The binder covers a long, mostly helical face of Syntaxin-51 from rosids, where aromatic and aliphatic side chains lie among polar and charged ones. It is a 93-residue minibinder built of four helices.

Target sequence: MASSSDSWIKEYYEASKLADDINGMISQRISLPTSGSETQRHASAIRRKITILGTRLDSLQSLLLKLPGKQPM

Starting binder: MSKKEEKKEKIEEWQKPFRKLRAFLKKKKSNLSPSSLRLFITDLRIIKKAFNRIINNPELKDVWDDFDKDEIKSLKKVLKKLDEIIKELEKRA

All structures and effects on binding here are computed from predicted interfaces, not measured. Replacements are always in the binder, and each mutant is made from the running best, initially the starting design.

## Mutant 1: Ile85Phe

Ile85, on helix 4, rests against target Leu57, Leu60 and Gln61. By the model's reckoning, Ile85Phe is a much weaker binder than the running best. No reliable complex emerges, probably because the ring is too bulky for a site that accommodates isoleucine.

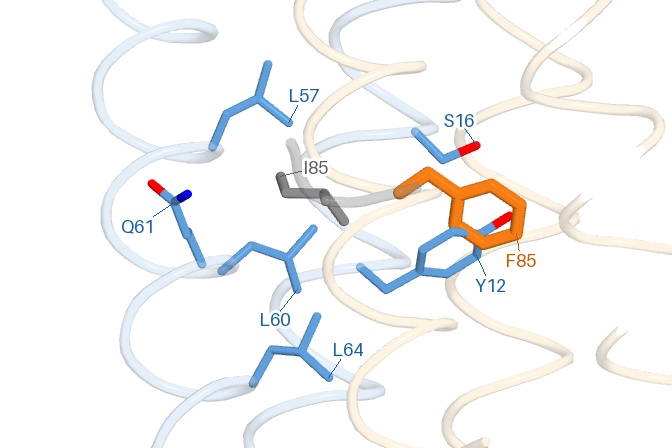
Ile85Phe overlaid on the earlier pose near target Leu57, Leu60 and Gln61, with the old side chain gray, the new one orange and target residues blue. Here and below, any dashes link polar atoms that lie close in one sampled model; a bond that most other predictions lack is treated as absent in the text.

## Mutant 2: Phe67Met

Phe67, in the loop before helix 4, lies on target Ala43 and Ile46. Computationally, Phe67Met binds better and becomes the running best. Met67 leans on target Arg47 instead. Binder Leu60 gains contact with target Arg29, Trp64 with Ile50, and Ser74 hydrogen-bonds to Thr51, while binder Asp43 and Asp66 lose their bonds to Ser16 and Arg29. The flexible methionine may let this region settle more snugly.

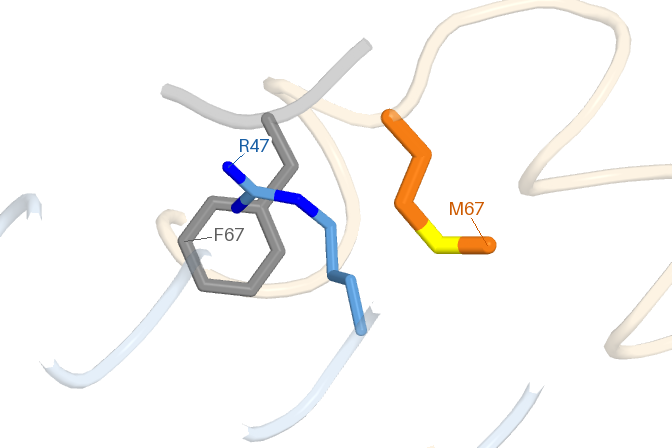
Phe67Met beside target Arg47, with the old binder overlaid on the new pose.

## Mutant 3: Arg22Met + Lys26Glu + Arg92Glu

On helix 1, Arg22 touches target Tyr13 and Lys26 has no steady partner; on helix 4, Arg92 hydrogen-bonds to the backbone of target Leu64 and Leu67. With these replacements, binding is likely to be far poorer. The model finds no convincing pose. Glutamate cannot donate arginine's hydrogen bonds, but the overall loss of positive charge could also matter.

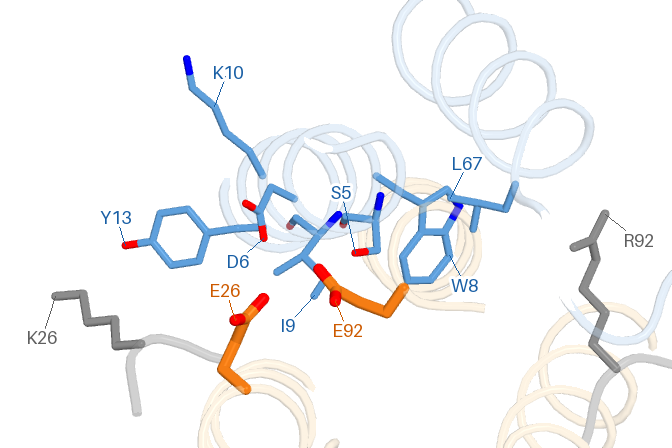
Arg92Glu and Lys26Glu overlaid on the earlier pose near target Trp8, Tyr13 and Leu67.

## Mutant 4: Lys4Arg + Asp62Pro + Trp64Val

Lys4, on helix 1, has no lasting contact. On helix 3, Asp62 forms a salt bridge with target Arg29, and Trp64 sits against target Ile26 and Ile50. Swapped into the running best, the trio impairs predicted binding. Arg4 grazes target Ser31, Pro62 and Val64 make no steady contact, and binder Ser74 leaves target Thr51. Losing both a charge pair and a large hydrophobic surface is a plausible cause.

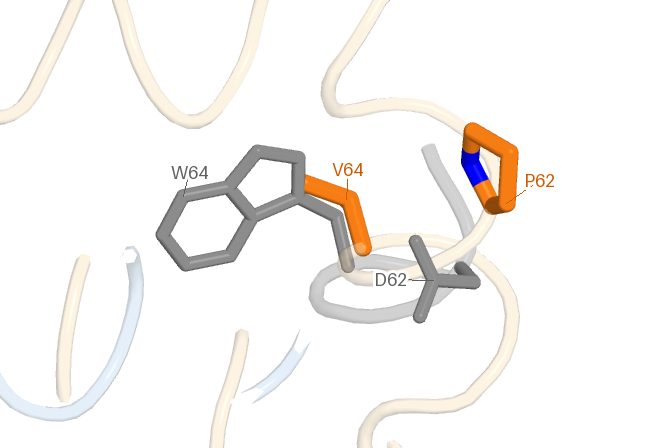
Trp64Val and Asp62Pro, with the old binder overlaid on the new pose and no target residue close enough to draw.

## Mutant 5: Ile11Ser + Phe40Asn + Leu75Val

Ile11, on helix 1, has no steady partner; Phe40, on helix 2, meets target Trp8 and Tyr12; Leu75, on helix 4, meets target Ile50. In this mutant, the modelled association is far weaker, with no dependable pose. Polar asparagine seems ill suited to the aromatic pair, and valine may fall short of Ile50, though neither is tested alone.

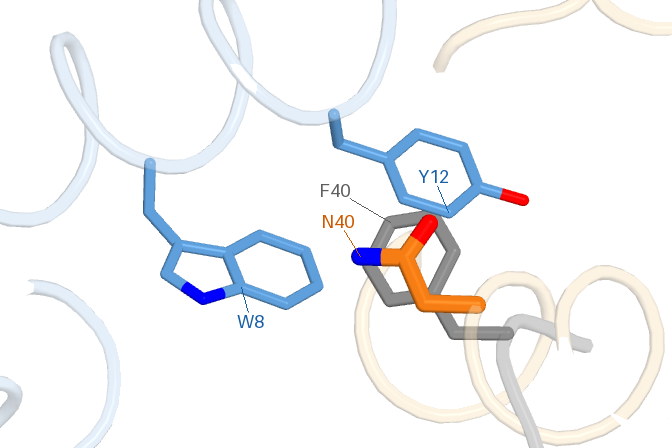
Phe40Asn beside target Trp8 and Tyr12.

## Mutant 6: Gln15Ala

Gln15, on helix 1, only brushes target Asp20. Put simply, Gln15Ala is predicted to stick about as before, and it is not kept. Ala15 lightly touches target Asp20 and Asn23, and binder Arg19 gains a salt bridge to Asp20. The glutamine apparently contributes little.

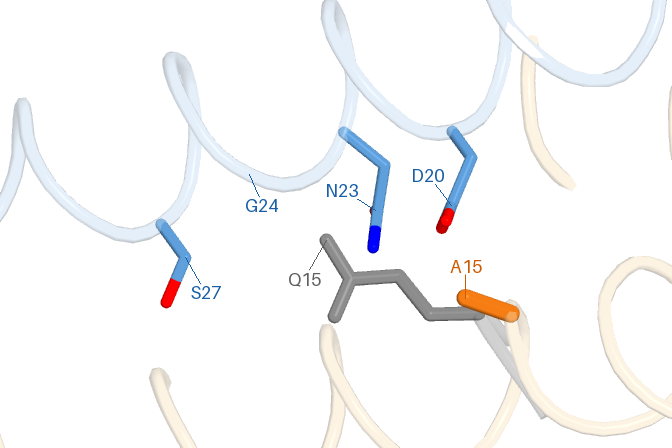
Gln15Ala near target Asp20, Asn23, Gly24 and Ser27.

## Mutant 7: Phe40Trp + Leu82Phe + Arg92Pro

Phe40 contacts target Trp8 and Tyr12, Leu82 on helix 4 contacts target Leu57, and Arg92 bonds to the target backbone. By the model's reckoning, this mutant is a far weaker binder, and it cannot be placed reliably. The larger rings may crowd the interface, while proline removes the arginine's hydrogen bonds and can disturb the helix.

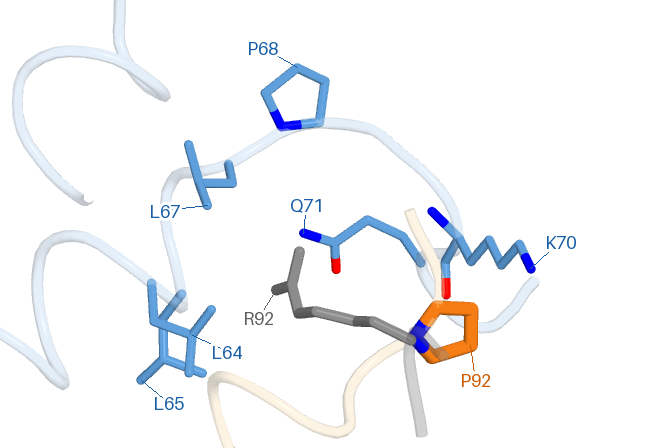
Arg92Pro overlaid on the earlier pose near target Leu64, Leu67 and Pro68.

## Mutant 8: Ile11Phe

Ile11 makes no consistent contact with the target. Computationally, Ile11Phe binds comparably to the running best, which stays unchanged. The ring just reaches target Asn23 and Ser27, polar rim residues that probably offer it little burial.

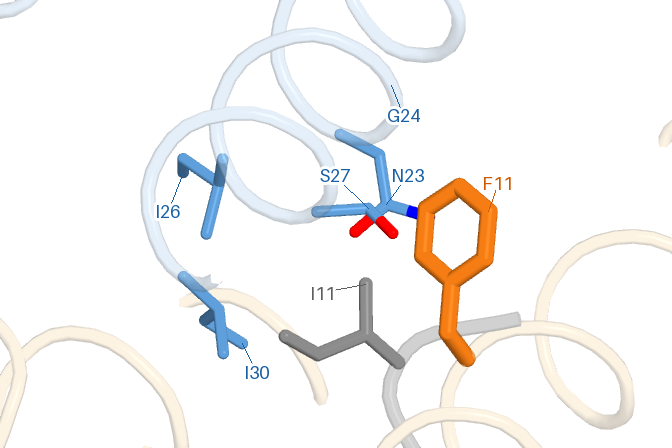
Ile11Phe near target Asn23, Ile26, Ser27 and Ile30.

## Mutant 9: Phe18Asp + Asp66Lys + Leu89Tyr

Phe18, on helix 1, grazes target Ser16; Asp66, on helix 3, grazes target Arg47; Leu89, on helix 4, nestles against target Trp8 and Leu64. With these replacements, binding is likely to be much poorer. No trustworthy pose results. Each is suspect: aspartate replaces a hydrophobic ring, lysine brings like charge toward Arg47, and tyrosine may overfill the leucine's site.

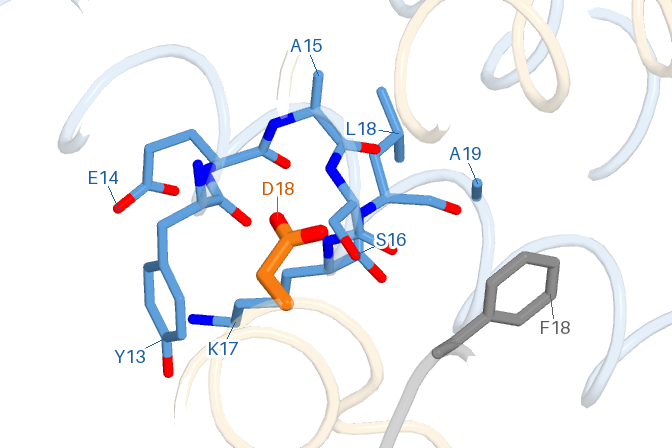
Phe18Asp overlaid on the earlier pose near target Tyr13, Ser16 and Lys17.

## Mutant 10: Phe40Ile + Leu60Asp + Val63Leu

Phe40 lies on target Trp8 and Tyr12, and loop residue Leu60 on target Ile26 and Arg29. Val63, on helix 3, touches target Arg29 and Ala43 and makes a backbone hydrogen bond with Arg47. Swapped in together, these leave predicted binding about the same and are not kept. Ile40 retains both aromatic partners, suggesting that no ring is needed there. Asp60 only skims Ile26 and Leu63 keeps just Ala43, but binder Asp43 regains its bond to target Ser16, so gains and losses may cancel.

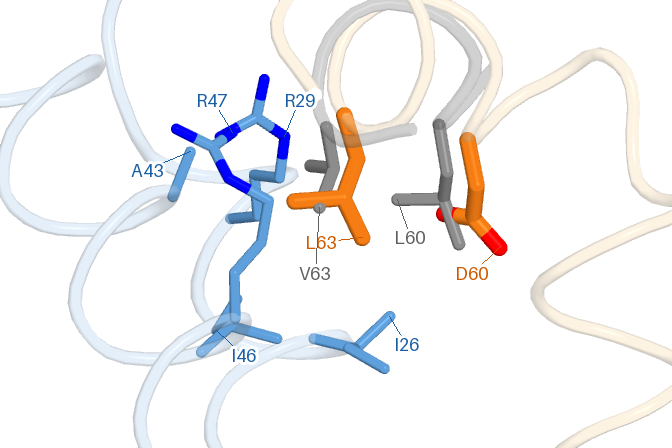
Val63Leu and Leu60Asp near target Ile26, Arg29, Ala43, Ile46 and Arg47.

## Mutant 11: Lys4Arg + Glu12Ser + Ser74Asp

Lys4 and Glu12, on helix 1, lack steady partners, while Ser74, on helix 4, hydrogen-bonds to target Thr51. In this mutant, the computed association is weaker than in the running best. Asp74 keeps that bond, Arg4 adds one to the backbone of target Ile30, and Ser12 stays free. Binder Lys77 loses target Gly54, but the contacts do not really explain the decline.

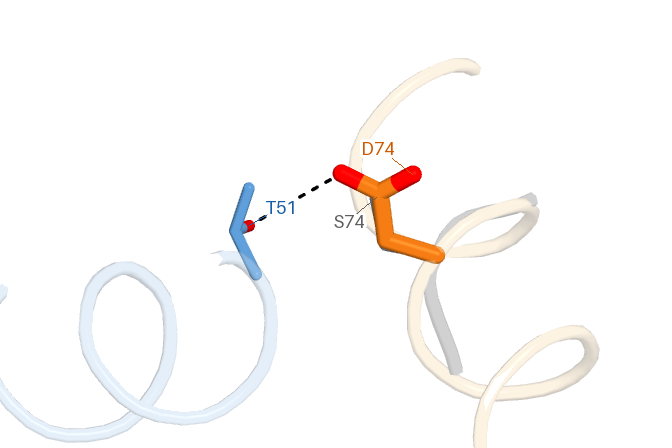
Ser74Asp beside target Thr51.

## Mutant 12: Glu84Pro

Glu84, within helix 4, hydrogen-bonds to target Gln61. Put simply, Glu84Pro is predicted to stick far less tightly. The model settles on no credible pose. Proline cannot make that side-chain bond, and it probably kinks a helix that carries much of the interface.

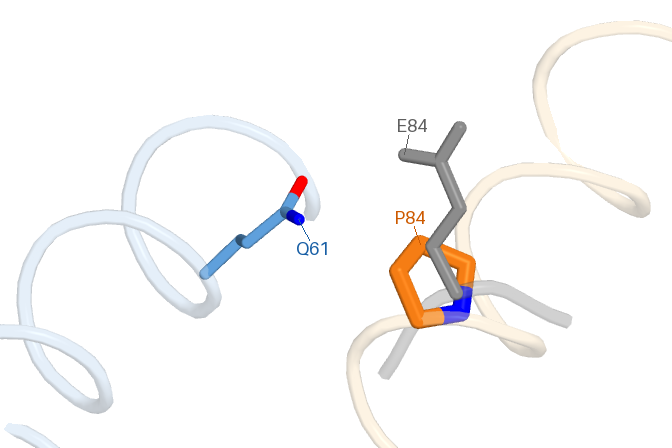
Glu84Pro beside target Gln61.

## Mutant 13: Lys91Arg

Lys91, near the end of helix 4, has a glancing contact with target Lys70. By the model's reckoning, Lys91Arg is about as good as the running best, and it is set aside. Arg91 brushes target Met73 instead; conserving charge at the periphery seems to change little.

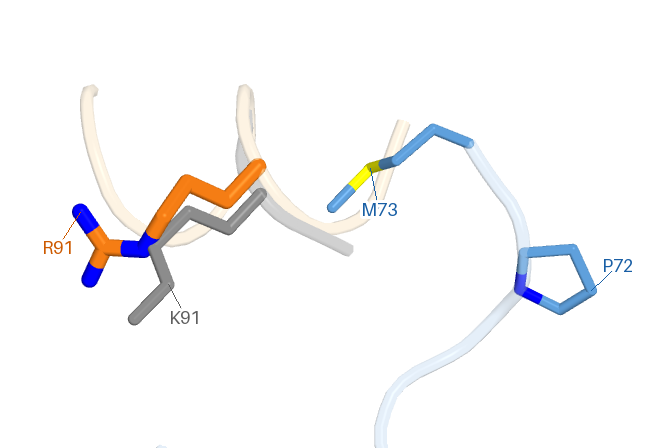
Lys91Arg near target Pro72 and Met73.

## Mutant 14: Leu44Val + Leu60Asp + Leu75Val

Leu44, on helix 2, contacts target Tyr12, Leu60 contacts target Ile26 and Arg29, and Leu75 contacts target Ile50. Computationally, this mutant binds far worse, without a well-defined pose. Leu60Asp was tolerated in mutant 10, so suspicion falls on the valines, which are shorter and less comfortable in helices. Leu75Val also appeared in mutant 5, though never alone.

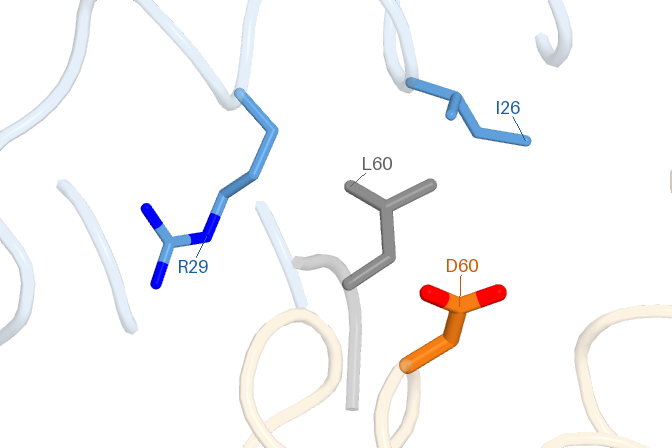
Leu60Asp near target Ile26 and Arg29.

## Mutant 15: Ile11Phe + Phe18Ile + Phe40Ile

Ile11 has no steady partner, Phe18 skims target Ser16, and Phe40 covers target Trp8 and Tyr12. With these replacements, binding is likely to be better, and this becomes the running best. Phe11 makes no steady contact, while Ile18 and Ile40 keep their predecessors' partners. Binder Arg22 and Asp43 gain hydrogen bonds to target Ser16, and Lys81 reaches target Gln61, although Val63 and Glu88 lose contacts. The smaller side chains may let helices 1 and 2 seat better around Ser16. Ile11Phe alone was neutral, but neither isoleucine is tested singly.

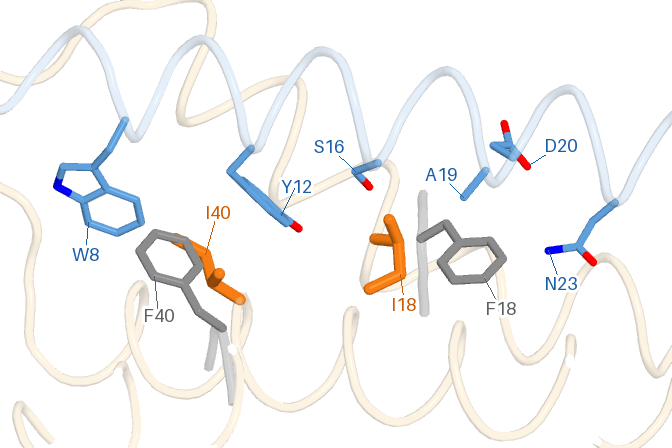
Phe40Ile and Phe18Ile near target Trp8, Tyr12, Ser16 and Asp20.

## Mutant 16: Gln15Ala + Lys26Glu + Glu71Asp

Gln15 and Lys26 lightly touch target Asp20 and Tyr13 respectively, and Glu71, on helix 4, forms a salt bridge with target Arg47. Swapped into the running best, these impair predicted binding. Ala15 still grazes Asp20, Glu26 hydrogen-bonds to Tyr13, and Asp71 keeps the bridge. Binder Leu25 loses target Ile9, and Phe51 and Leu60 shift partners. Since Gln15Ala was neutral earlier, the charge reversal or the shorter acid may be responsible, but the contacts do not settle it.

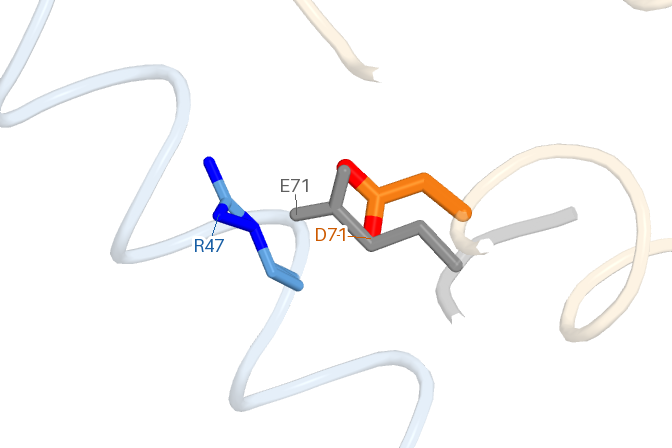
Glu71Asp beside target Arg47, with the old binder overlaid on the new pose.

## What the target wants

The best design overall is mutant 15, carrying Ile11Phe + Phe18Ile + Phe40Ile + Phe67Met. It is predicted to bind far better than the starting design, with a confidently modelled interface.

Final binder: MSKKEEKKEKFEEWQKPIRKLRAFLKKKKSNLSPSSLRLIITDLRIIKKAFNRIINNPELKDVWDDMDKDEIKSLKKVLKKLDEIIKELEKRA

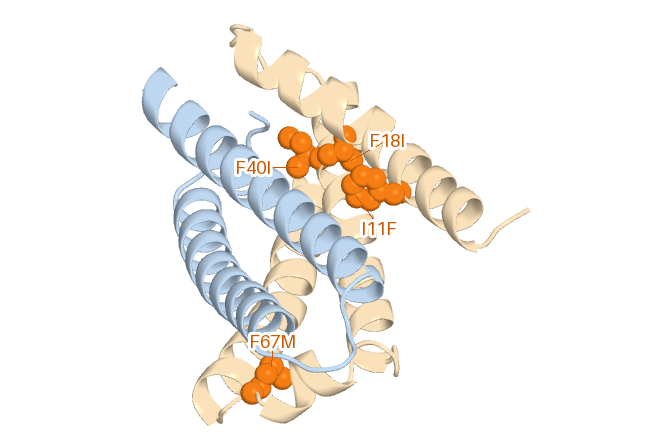
The final complex, with the target pale blue, the binder pale orange and side chains that differ from the start as orange spheres.

The predictions favor a hydrophobic strip of mostly medium-sized side chains. Binder Ile40, Leu44 and Leu89 cover the target's Trp8 and Tyr12 region; Phe51, Trp64 and Leu75 meet Ile50; and Val78, Leu82 and Ile85 line Leu57. Flexible methionine is preferred to phenylalanine at binder position 67.

Polar partners border this strip in the favored model: binder Arg22 and Asp43 for target Ser16, Asp62 and Glu71 for Arg29 and Arg47, Lys77 and Lys81 for Asp58, Glu84 for Gln61, and Arg92 for the backbone around Leu64. Binder positions 11, 15 and 91 tolerate the single replacements tried.

The predictions argue most directly against phenylalanine at binder position 85 and proline at 84. Less certainly, because the replacements came in groups, they discourage larger rings at 40, 82 and 89, polar residues at 18 and 40, valine at 44, 64 and 75, glutamate at 26, and giving up Arg92.